# Mutating a minibinder against an HPt domain-containing protein

The target was a protein from Zhongshania containing an HPt (histidine phosphotransfer) domain.

Target sequence: MSQNNKHTPESIDAQLAELQKGYISKLSEKLQAIMVLWNTYTANKNDADELHKLYRAVHSVAGTSAMLNITEVHQICAEIELILLQMLNPEADEISDHTKLHQLFSQLQILRSNHDFKAMPINLNEHLS

Starting binder, 63 residues: MSKEKIFEALKDADLEELIEEVKGKSAEDIFQLLRKSAIDAIKQGKSKRHEILYERLIELYNQ

Predicted structure:
Amino acid sequence: MSQNNKHTPESIDAQLAELQKGYISKLSEKLQAIMVLWNTYTANKNDADELHKLYRAVHSVAGTSAMLNITEVHQICAEIELILLQMLNPEADEISDHTKLHQLFSQLQILRSNHDFKAMPINLNEHLS
Amino acid sequence: MSKEKIFEALKDADLEELIEEVKGKSAEDIFQLLRKSAIDAIKQGKSKRHEILYERLIELYNQ
Repeated sequence: MSQNNKHTPESIDAQLAELQKGYISKLSEKLQAIMVLWNTYTANKNDADELHKLYRAVHSVAGTSAMLNITEVHQICAEIELILLQMLNPEADEISDHTKLHQLFSQLQILRSNHDFKAMPINLNEHLS
Repeated sequence: MSKEKIFEALKDADLEELIEEVKGKSAEDIFQLLRKSAIDAIKQGKSKRHEILYERLIELYNQ
């Protein structure tokens, strides 16, 4: 086919940057939806369905932001995800870390308010993370 | 290689949100983008999902 060889490493890097920008343009809305799920969960404590919805939304953003090297969003969502996974375990006998969750969701809201969704290039620079 | 099989790989890795981000591109571009992104995420130790995606992509490439 005639379209081979047009995608140099820089061309693929440019396309990755466009994917990052496209996802970032949606992040404010996605994080707001997560905040709504968090508020709904806290209003209906012990509702397993609401907790599961929150977990799935955070899990999805954590995975995608890692792939697109949106590092601070990924790091906060991954920490939230771990705590939510513990809370979904019906055999856990420990009190959920709601203080830490509140802090993490507040950090996420600050990122959202500041429009500070920094993404690093995905060109295998080992200092990006 | 087919887009549908690449999308199955994203679903198998629990990364299906990415389908909407890449679906307008050619299968070759999607493969190259996802492979490079997954390698970077693996090197940073981010999650097992990225290892699963990478393995699925290599399987598809070797068909």

The site was mostly helical. It included target residues from I12 to K30, a second stretch from R56 to L68, and loop residues N69 and P121 to L124. None of these binders was made or tested, so every structure and binding outcome is a prediction. Each candidate was built from the running best, initially the starting binder, and compared with it.

## Candidate 1: K46L

The first mutation modeled was K46L, and it appeared to impair binding. In a binder loop, K46 had hydrogen-bonded to target N69 and the A66 backbone. Leucine still lay against target A66 and H74 and added a backbone hydrogen bond with H74, but lost both original bonds, which may explain the decline.

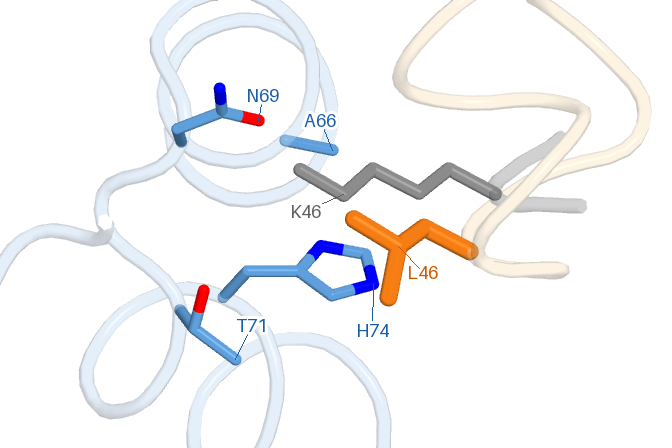
K46L is shown with the old side chain in gray, the new one in orange, and target A66, N69, T71 and H74 in blue. In every panel, a dashed line is a polar contact in that particular model; a bond that most other predictions lack is treated as absent in the text.

## Candidate 2: L33P/K46H/R49Y

The short version for L33P/K46H/R49Y: much worse predicted binding. The binder could not be placed reliably. Its L33 had rested against target I12, Q15 and L16, while K46 and R49 had bonded to target N69 and H59, respectively. Proline may have disrupted helix 3, though its effect was not isolated.

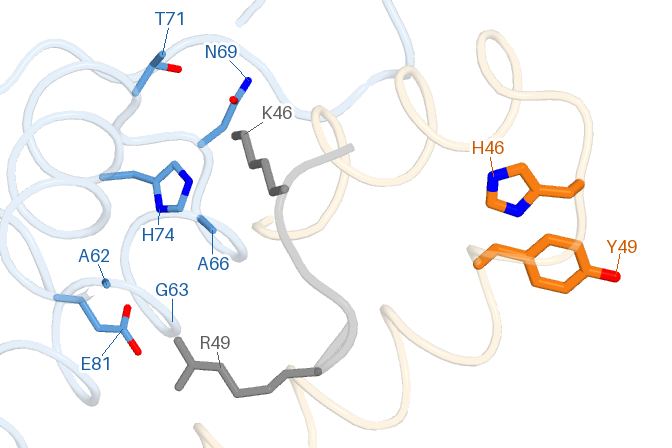
R49Y and K46H are overlaid on the earlier pose, near target A62, A66, N69 and E81.

## Candidate 3: E17D/K46L/H50F

Carrying E17D/K46L/H50F, the binder was predicted to bind worse than the running best. In helix 2, the shorter aspartate kept the links to target K30 and S60 but lost hydrogen bonds to Y23 and T64. Binder F50 touched target G63 without histidine's bond to its backbone, and K46L had already been unfavorable alone.

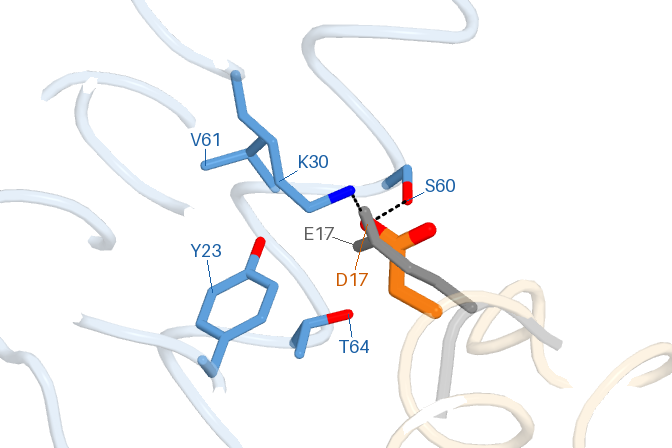
E17D is shown with target Y23, K30, S60 and T64.

## Candidate 4: E21K

Against this target, the E21K variant was a far worse predicted binder than the running best. In helix 2, E21 had leaned on target Y23 and formed a salt bridge with target K26. No dependable pose emerged for the variant, plausibly because lysine put like charges together.

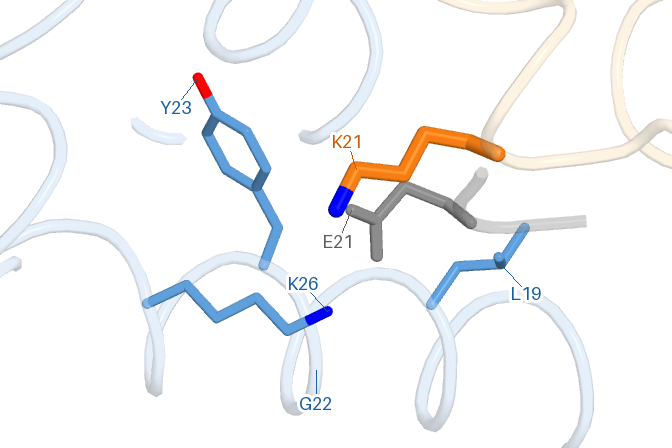
E21K is shown with target L19, G22, Y23 and K26.

## Candidate 5: Q44M/R49L/L53R

Modeled next was Q44M/R49L/L53R, which appeared to impair binding severely. Binder M44 lost glutamine's hydrogen bond to target N69. In helix 4, L49 gave up arginine's bonds to target H59 and only grazed E81, L82 and L85. The binder's new R53 reached the target H59 backbone, evidently without compensating.

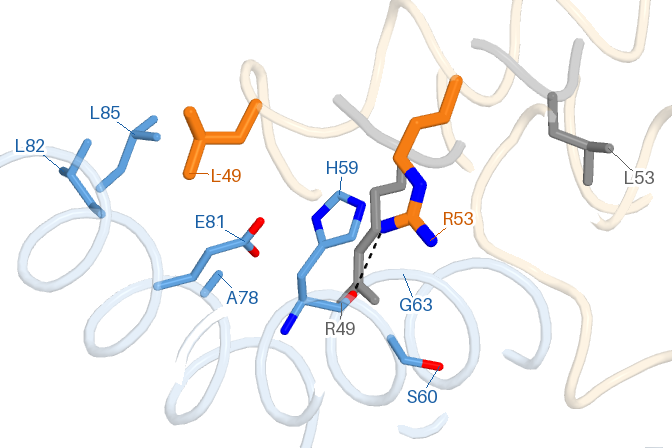
R49L and L53R are shown near target H59, E81, L82 and L85, with the old binder overlaid on the new pose.

## Candidate 6: L53F

In brief, L53F was predicted to improve binding. Both side chains reached from helix 4 to target M67, and an aromatic ring may have suited that flexible, sulfur-containing residue better. Elsewhere, binder A41 met target M67 and binder R49 gained a salt bridge with target E81, although binder K46 lost its bond to target A66. This candidate became the running best.

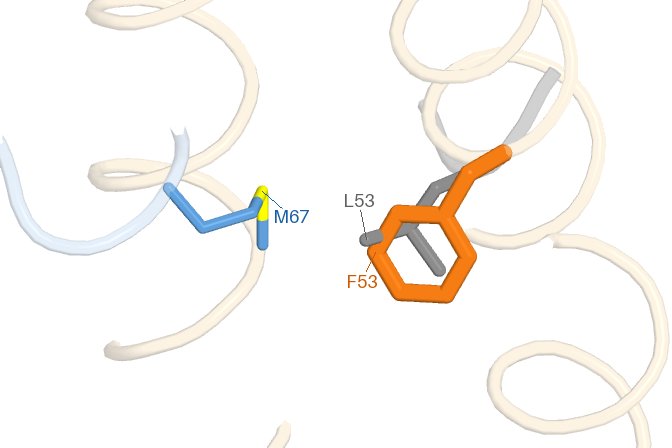
L53F is shown with target M67.

## Candidate 7: K43Q

With K43Q, the binder was expected to bind about as well as the running best. In helix 3, K43 had lacked a consistent partner, whereas glutamine hydrogen-bonded to target H127. Binder K46 also recovered its bonds to target A66 and N69, while binder A41 left target M67. The extra hydrogen bonds brought no clear benefit, and K43Q was not kept.

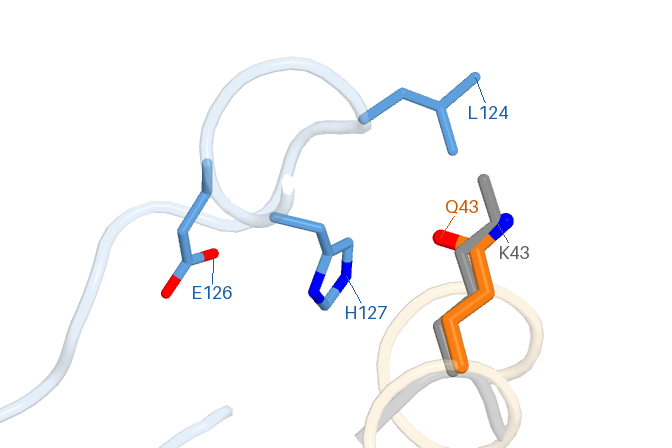
K43Q is shown with target L124, E126 and H127.

## Candidate 8: E21Y/A38V/F53I

The E21Y/A38V/F53I variant was computed to be a much poorer binder than the running best. Its placement was uncertain. The mutations removed the charge facing target K26 and reshaped two side chains against target M67, so either region could have been responsible.

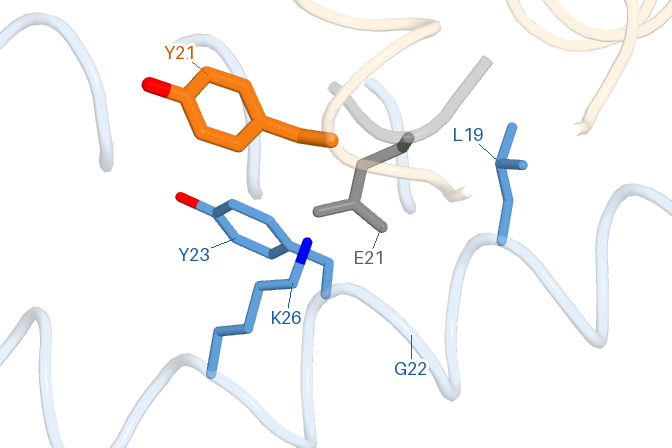
E21Y is overlaid on the earlier pose, near target L19, Y23 and K26.

## Candidate 9: E17M/K36L/A38V

When modeled, E17M/K36L/A38V appeared to weaken binding greatly. Binder E17 had hydrogen-bonded to target Y23, S60 and T64 and paired with K30, while binder K36 had paired with target D13. Nonpolar replacements could not supply those interactions. The binder shifted, leaving its M17 brushing target H59 and its L36 and V38 without stable partners.

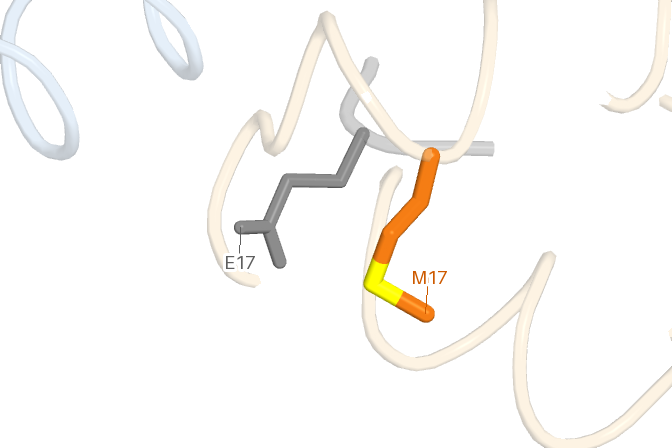
E17M is shown with the old binder overlaid on the new pose and no target residue close enough to draw.

## Candidate 10: D14T/D40V/K43N

The short version for D14T/D40V/K43N: far weaker predicted binding. Binder D14, in a loop, had hydrogen-bonded to target H59, and binder D40 had lain against target I122 and L124. Losing either interaction might have mattered, but without a trustworthy pose the cause remained open.

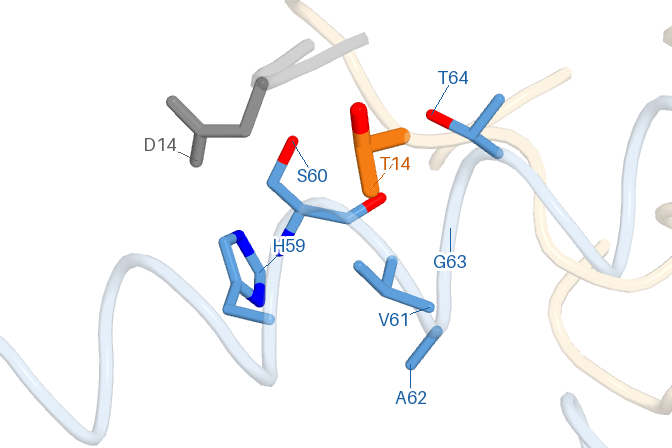
D14T is overlaid on the earlier pose, near target H59, S60, G63 and T64.

## Candidate 11: I39L

Carrying I39L, the binder was predicted to bind much like the running best. Either isomer reached from helix 3 to target L124, suggesting that this contact tolerated a change in branching. The mutation was not kept here.

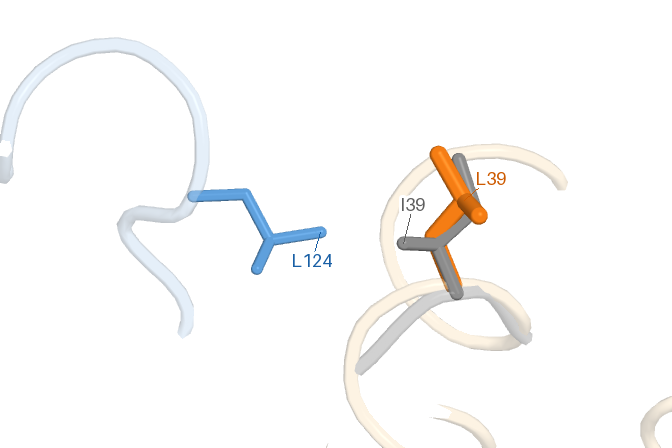
I39L is shown with target L124.

## Candidate 12: L15R/E21D/K36N

For this target, L15R/E21D/K36N was a far worse predicted binder than the running best, and no reliable complex emerged. Arginine introduced a charge where binder L15 had covered target G63 and M67. The other mutations shortened the partner of target K26 and neutralized that of target D13. Any of these could have contributed.

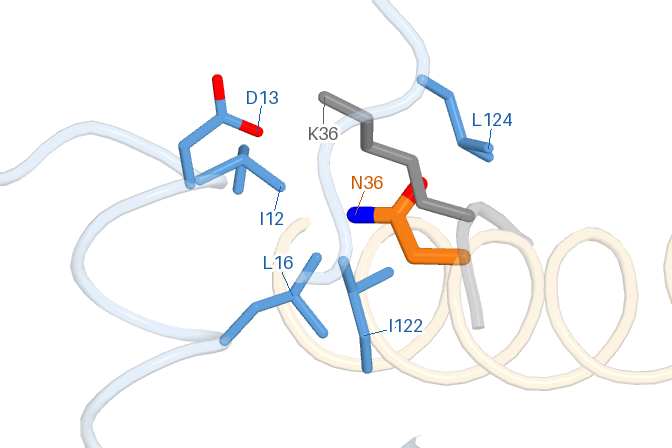
K36N is overlaid on the earlier pose, near target I12, D13, L16 and I122.

## Candidate 13: E17Y/V22P/S37M

Once modeled, E17Y/V22P/S37M appeared to impair binding greatly. Binder Y17 traded glutamate's polar network for a hydrogen bond to the target G22 backbone. Binder P22 lost valine's contact with target L19 and may have distorted helix 2, where E21 lost its salt bridge to target K26. Binder M37 reached target L16, L19 and I122 but gave up serine's bond to the target M67 backbone.

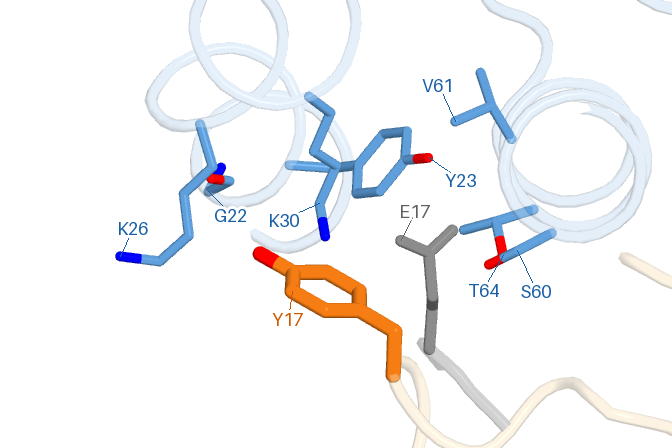
E17Y is shown with target G22, Y23, K30, S60 and T64.

## Candidate 14: D29Q/I39L/D40H

In short, D29Q/I39L/D40H was expected to improve binding. In helix 3, H40 kept aspartate's contacts with target I122 and L124 and added N69, while binder L39 stayed against target L124. Binder Q29 only skimmed target Q15, where aspartate had made a hydrogen bond. I39L alone had been neutral, so histidine's broader packing was a plausible contributor, though it was not separated from D29Q. All three mutations joined L53F in the running best.

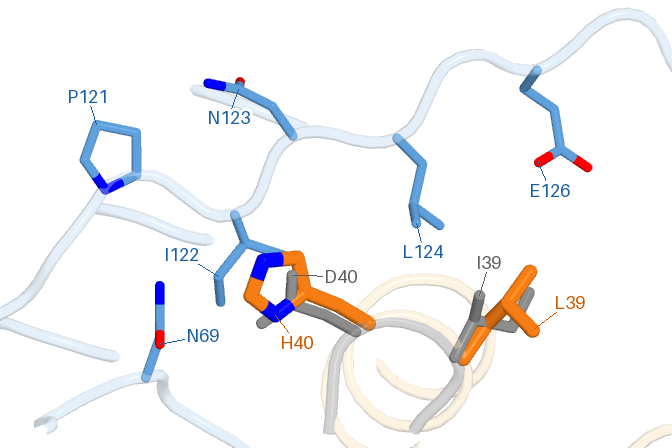
D40H and I39L are shown with target N69, I122 and L124.

## Candidate 15: K25W/L34F/H40L

With K25W/L34F/H40L, the binder was expected to bind far worse than the running best. Its loop residue W25 touched target Q15 without lysine's hydrogen bond, and its F34 made fuller contact with target M67. Binder L40 kept target N69 and reached N125, but lost I122 and L124. Added hydrophobicity apparently did not make up for the lost contacts.

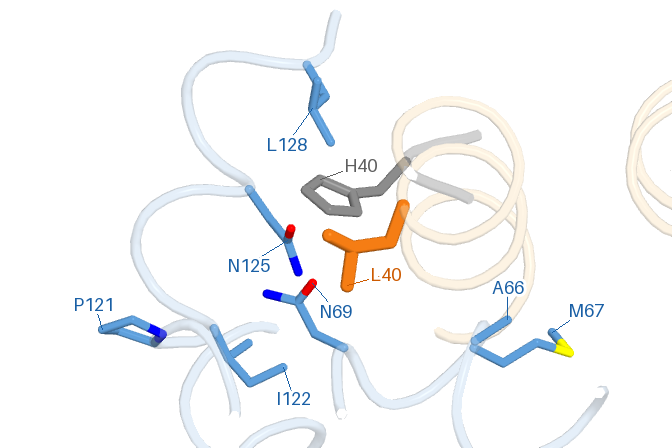
H40L is shown with target N69, I122 and N125.

## Candidate 16: R49L

The R49L variant was a much worse predicted binder than the running best. Arginine had hydrogen-bonded to target H59, including its backbone, and formed a salt bridge with target E81. Leucine held no lasting contact, and the binder moved, losing interactions with target I12, Y23 and T64. This single mutation suggested that R49 helped position the whole binder.

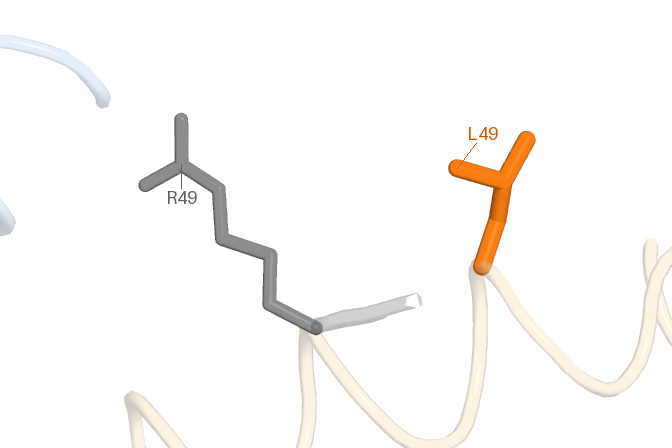
R49L is shown with the old binder overlaid on the new pose and no target residue near enough to draw.

## The final design

The best predicted binder was candidate 14, carrying D29Q/I39L/D40H/L53F relative to the start, and its interface was modeled with confidence.

Final sequence: MSKEKIFEALKDADLEELIEEVKGKSAEQIFQLLRKSALHAIKQGKSKRHEIFYERLIELYNQ

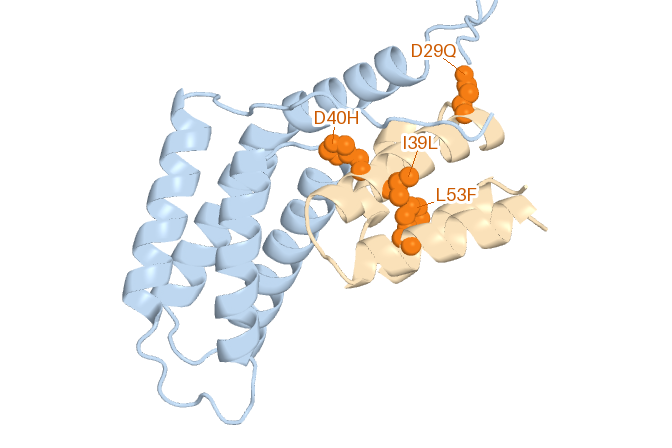
The final complex is shown with the target in pale blue, the binder in pale orange, and side chains that differ from the start as orange spheres.

## What this target wants from a binder

The predictions favored hydrophobic packing flanked by well-matched charges. Binder L15, L18, A38 and F53 surrounded target M67, with phenylalanine preferred to leucine at position 53. Binder L33 covered target I12, L16 and L19, while binder L39 and H40 met the target loop around L124.

Among the charges, single mutations gave the clearest support to binder E21, facing target K26, and binder R49, spanning target H59 and E81. Combined mutations suggested also keeping binder E17 for target Y23, K30, S60 and T64, binder K36 for target D13, and binder D14 for target H59.

The predictions disfavored reversing the charge at binder position 21 or placing leucine at 46 or 49. Less directly, they argued against prolines in the interface helices and against trading established polar contacts for hydrophobic bulk.